Substitutions in a minibinder against Abitram

The surface this binder covers on Abitram, a protein from the grass family, runs from a helix and a proline-rich loop near the N-terminus to a patch of hydrophobic strand residues rimmed by charges. The binder has 77 residues in four helices. Broadly, the first two meet the target's helix and the third lies across the strands. All structures and effects on binding described here come from computation, not experiment.

The target, possibly one domain of the protein: MAGEDAAACAPQVGGHAPRDAASFDEETRALIAPDAGSLPATPPSAVEANFARYFAADYLNPGHDQYVYRHPNGLCVVGLAPAHVALKEEGGITAIDFNVGKTDRSEIKVTGKRKRNAQHLQENSALCKVCTKDKTFVVRCCVKGQLLEINDRLMKQPDLLNTSADREGYIAIFMQKPADWLKVKDKFLSFEEYKNLRGIC

The starting binder: MSYKEFLELLLEILEYIGFNKLSKEEQKVILNFLKHVKEKGYNLDDLSRRLIRAFVMSMVESGYSPKEVAEGMKRFF

This is the structural model for those sequences.
Amino acid sequence: MAGEDAAACAPQVGGHAPRDAASFDEETRALIAPDAGSLPATPPSAVEANFARYFAADYLNPGHDQYVYRHPNGLCVVGLAPAHVALKEEGGITAIDFNVGKTDRSEIKVTGKRKRNAQHLQENSALCKVCTKDKTFVVRCCVKGQLLEINDRLMKQPDLLNTSADREGYIAIFMQKPADWLKVKDKFLSFEEYKNLRGIC
Amino acid sequence: MSYKEFLELLLEILEYIGFNKLSKEEQKVILNFLKHVKEKGYNLDDLSRRLIRAFVMSMVESGYSPKEVAEGMKRFF
Repeated sequence: MAGEDAAACAPQVGGHAPRDAASFDEETRALIAPDAGSLPATPPSAVEANFARYFAADYLNPGHDQYVYRHPNGLCVVGLAPAHVALKEEGGITAIDFNVGKTDRSEIKVTGKRKRNAQHLQENSALCKVCTKDKTFVVRCCVKGQLLEINDRLMKQPDLLNTSADREGYIAIFMQKPADWLKVKDKFLSFEEYKNLRGIC
Repeated sequence: MSYKEFLELLLEILEYIGFNKLSKEEQKVILNFLKHVKEKGYNLDDLSRRLIRAFVMSMVESGYSPKEVAEGMKRFF
């Protein structure tokens, strides 16, 4: 229908058409349509399938344990490892703050592409603070690279750090140059080594 | 993942890379990548979706072509 196509396409160059699968041609719609019959009953997550898990115990402070899940393409996910001392505090973590003094790490998600590239961080740069009832713990980046994203859900749902630190409770995503990783990878533990160090079954 | 969430992710990626302005050959590379992701059947939970989006945005901002983005995405899985 010419009128329907004109309403969907002509006036909304950037706003409307991409959200409706019907706005794509037939080949594209067939490719993006789900095929429930081909899915495994319990499919692995892309993280489980494609990322290697590395751990830094006692990062700059006793008990400040962090993980780095890393893909060969340079993507890194940073978060709290299971034995992090903040997770052992009574009541667990109750808040997270991405404002680390002169910089608010959460502002990288604001529109305006050029501002997103301003946060290239060093391994020891402060990433955020996690708060328990009585204490505040500085969390460091643990990797050198470009900060791509922080987990903004944590600001309203900090309990995700306590319940799902390795998934929904991740803290940040970085892009790291492969050469920078090669310089430091021997300083990290495997998951099995970390579990042995902390007595985790 | 619901069909709606998967569709929203794919549409966001396609819009960001300017899919409709690509050549037919470039579009085919992207569509073959989407077919590959669908055939793998991975659970695209919230973290997985954010990782895919962050990767695509990083590559586009670094000046990679749509073909290079599609190849990078193929290696992601």

Each mutant is made from the baseline, the best design so far, and compared with it. Target residues are labelled as such, and all others are the binder's.

We begin with E15V, at a helix 1 glutamate that makes no lasting contact with the target. Predicted affinity is about the same. Valine finds no partner either, which probably explains the indifference, and E15 stays.

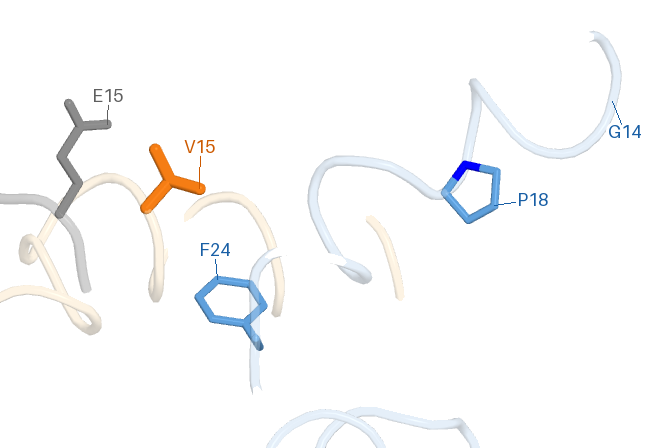
E15V near target P18 and F24, with the old side chain gray, the new one orange and target residues blue. Dashes in these pictures mark polar contacts in a single prediction; some don't hold up in repeat predictions, and the text doesn't count them.

Y3W/D46Y/F55Y changes helices 1 and 3 together. Y3 rests on target A33 and P34, D46 forms a salt bridge with target R153, and F55 lies against target N73, L75 and M175. Predicted affinity is higher, and this becomes the baseline. The binder shifts: W3 keeps the same partners, Y46 packs against target R153 and Y170, and Y55 retains only target L75. An aromatic ring against arginine and tyrosine may be worth more than an ion pair, but no one substitution can be given the credit.

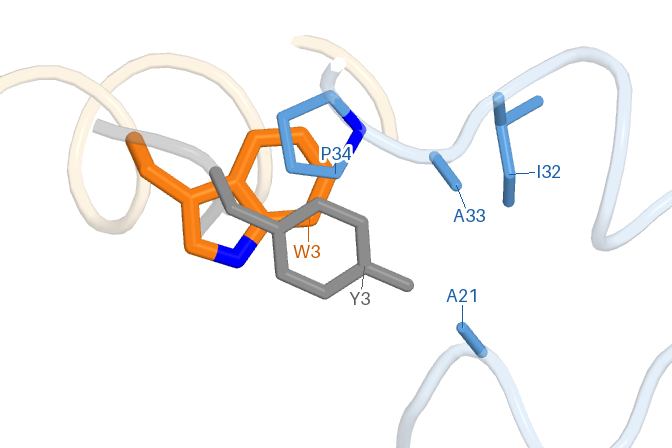
Y3W with target I32, A33 and P34.

In the loop before helix 3, Y42R replaces a tyrosine lying on target A46 and A49. There is little change in predicted affinity, so the tyrosine remains. Arginine pairs with target D35 and touches target L39, while neighbouring N43 loses its backbone hydrogen bond to target P44. The gains and losses plausibly cancel.

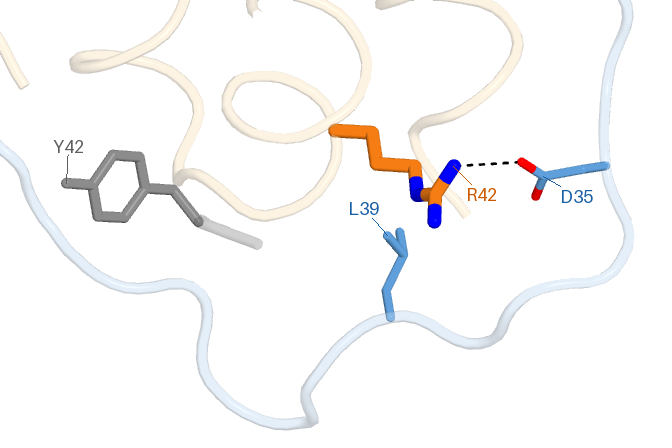
Y42R with target D35 and L39, the old binder superposed on the new pose.

L51A shortens a helix 3 leucine that sits against target F51, V77 and I173. The mutant has higher predicted affinity and is carried forward. Alanine only grazes the hydrophobic patch, but S48 gains a hydrogen bond to target S45. Perhaps the smaller side chain lets the helix seat more comfortably.

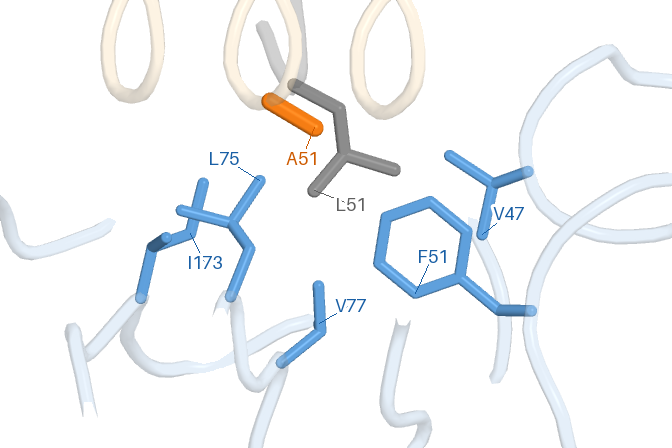
L51A among target V47, F51, L75, V77 and I173.

Farther along helix 3, E61R reverses the charge of a glutamate touching target K113. Predicted affinity hardly moves, and the baseline stands. Arginine merely brushes target Q146 and L148, suggesting that little depends on this position.

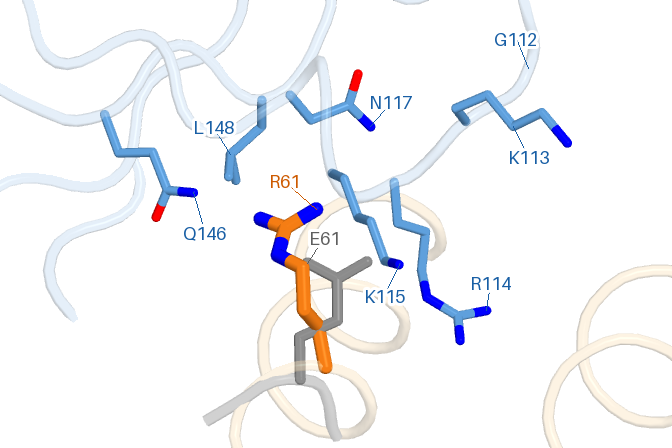
E61R with target K113, Q146 and L148.

Next is K35F/R50K/A54L. K35, in helix 2, skims target L31. In helix 3, R50 forms a salt bridge with target E149 and leans on target Y170, while A54 fits against target L148 and I173. Predicted affinity is far lower, and the mutant is dropped. No reliable bound arrangement emerges, so there are no new contacts to read. Leucine may be too large for the space at 54, or lysine a poor stand-in for arginine's flat guanidinium, but the substitutions cannot be separated.

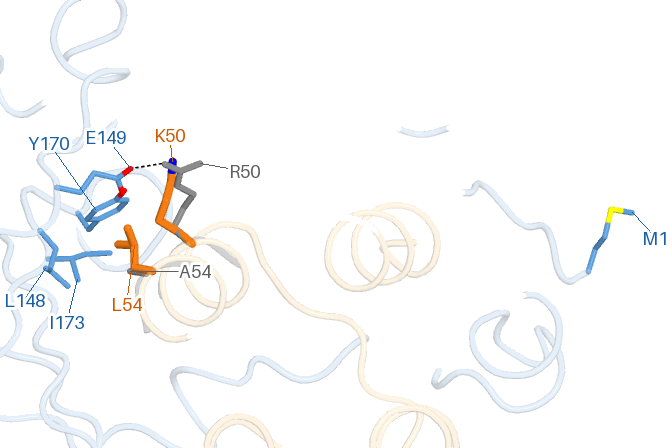
R50K and A54L with target L148, E149, Y170 and I173.

E61G removes the side chain lying against target K113. This leaves predicted affinity essentially unchanged, and it is not kept. Glycine makes only glancing contact with target K115. With both reversal and removal tolerated, the charge here looks dispensable.

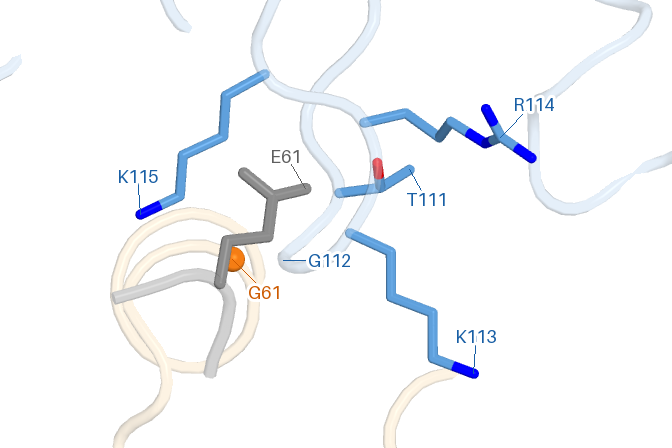
E61G beside target K113, R114 and K115.

S2N alters a serine at the start of helix 1 with no regular target partner. Predicted affinity is level with the baseline, which is retained. Asparagine also stays free, so the position probably lies outside the working interface.

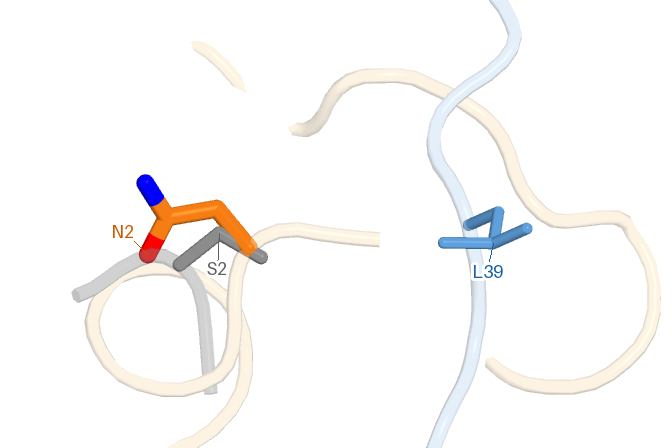
S2N with target L39.

In K35R/Y46D/S48A, the outgoing lysine lightly touches target L31, the tyrosine packs against target R153, E168 and Y170, and the helix 3 serine hydrogen-bonds to target S45 and the backbone of target A46 and V47. Together the substitutions give lower predicted affinity and are discarded. R35 settles on target L31 and D46 restores the salt bridge to target R153, but A48 has no hydroxyl to make the serine's bonds. Losing those bonds, the aromatic packing, or both is the likely cost.

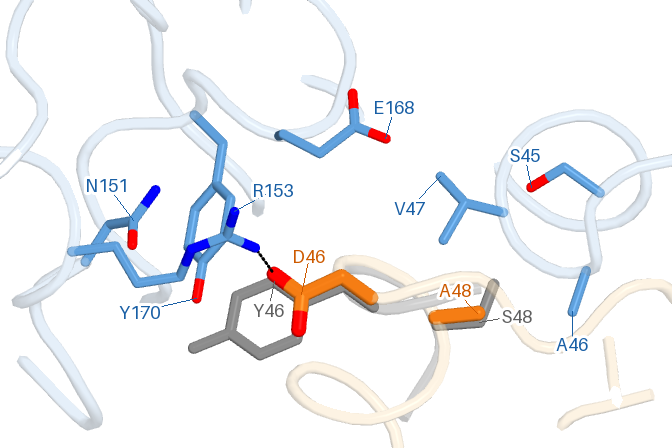
Y46D and S48A with target S45, A46, V47, R153, E168 and Y170.

N20M changes a residue in the loop after helix 1 that just reaches target S23 and F24. No real difference in predicted affinity follows. Methionine rests on target S23, a small polar residue that presumably offers it little, and N20 stays.

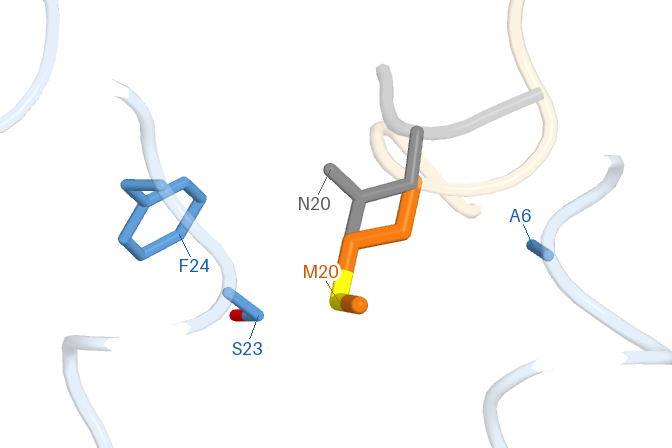
N20M with target S23 and F24.

K38E reverses a charge in helix 2, where the lysine hydrogen-bonds to the backbone of target L31. Predicted affinity comes out lower, so lysine is retained. Glutamate instead touches target P34 and bonds to the backbone of target D35. A carboxylate cannot donate to a carbonyl, and it probably suits the partial negative charge at the end of the target's helix less well.

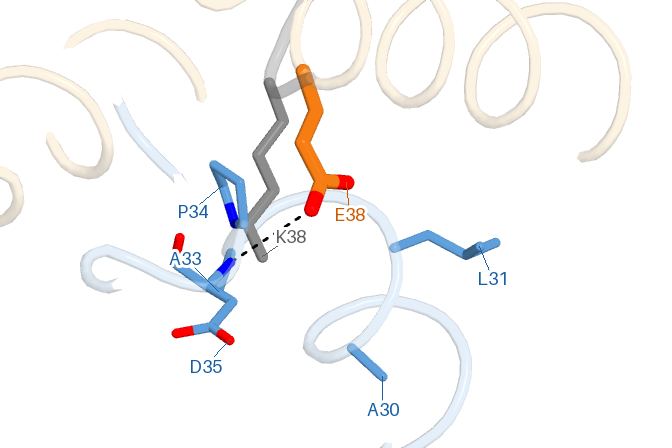
K38E with target A30, L31, P34 and D35.

S58K lengthens a helix 3 serine that contacts target L148. Predicted affinity is much as before, and the serine is kept. Lysine still meets that leucine, reaches target M175 and hydrogen-bonds to target Q146. The cost of ordering a flexible side chain may offset these gains.

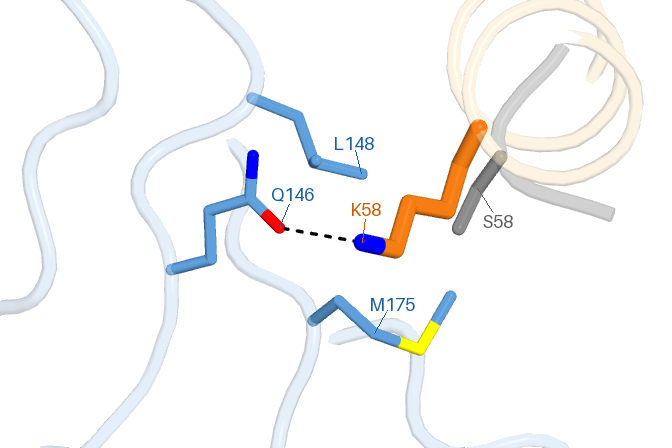
S58K with target Q146, L148 and M175.

L31K puts a charge on the binder's helix 2, replacing a leucine that lies against target T28. The result is higher predicted affinity and a new baseline. Lysine forms salt bridges with target D25 and E27 and packs along target L31, while on helix 1, L11 and L14 pick up target A21 and F24, respectively. Matching this acidic patch is the likely benefit.

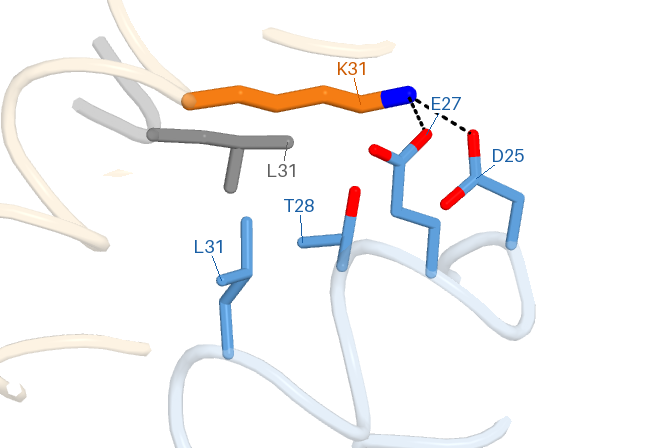
Binder L31K with target D25, E27, T28 and L31.

Y42R is now made on this baseline, where the tyrosine only brushes target L39 and P44. Predicted affinity is far lower, and the substitution is rejected. Arginine lies on target P44, without the salt bridge to target D35 it made earlier. An uncompensated charge may contribute, but the contacts do not explain so large a drop.

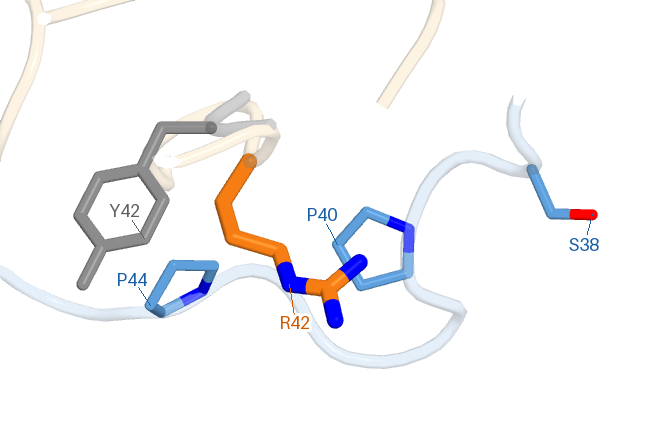
Y42R with target S38, P40 and P44.

E15R/K38T/R53D spans the first three helices. E15 by now forms a salt bridge with target R19, K38 bonds to the backbone of target A30, and R53 pairs with target E149. This mutant is lower in predicted affinity and is set aside. The binder moves, with R15 pairing with target D25, T38 bonding to the backbone of target I32, and L11 leaving target A21, F24 and I32. D53 sits close to the like charge of target E149. That repulsion and the disturbed packing are plausible causes, though neither is isolated.

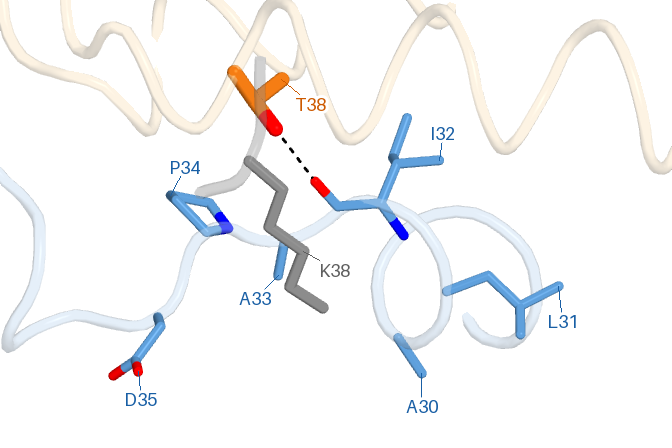
K38T with target A30, L31, I32 and P34.

The best design overall is Y3W/L31K/D46Y/L51A/F55Y, with a confidently modelled interface and far higher predicted affinity than the start.

Its sequence: MSWKEFLELLLEILEYIGFNKLSKEEQKVIKNFLKHVKEKGYNLDYLSRRAIRAYVMSMVESGYSPKEVAEGMKRFF

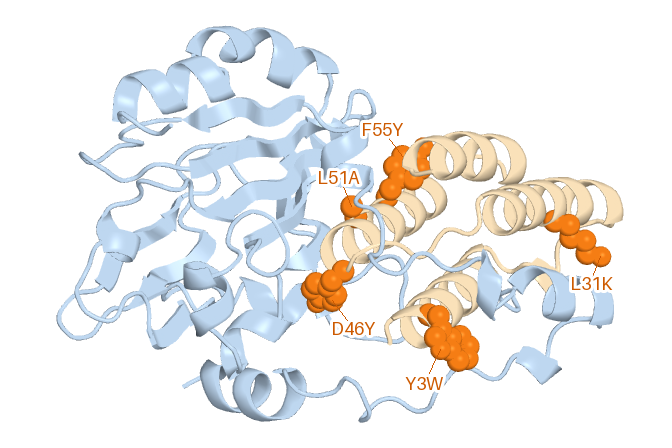
The final complex, with the target pale blue, the binder pale orange and side chains that differ from the start as orange spheres.

Over the target's strands, the predictions favor a closely fitting helix 3. Alanine is preferred to leucine at 51, L47 covers target V47 and V77, and F76 from helix 4 covers target F51 and L75. Combined mutants suggest, less firmly, keeping an aromatic ring at 46, a hydroxyl at 48, a small residue at 54, and arginines at 50 and 53 facing target E149.

At the target's N-terminal helix, the predictions favor lysine at 31 beside target D25 and E27, and lysine at 38 for the backbone carbonyls, with helix 1 leucines covering target F24 and I32. They argue against an acid at 38 and probably at 53, and against arginine at 42, which is neutral in one background and very costly in another. The single substitutions tried at 2, 15, 20, 58 and 61 bring no predicted gain, even where they add contacts.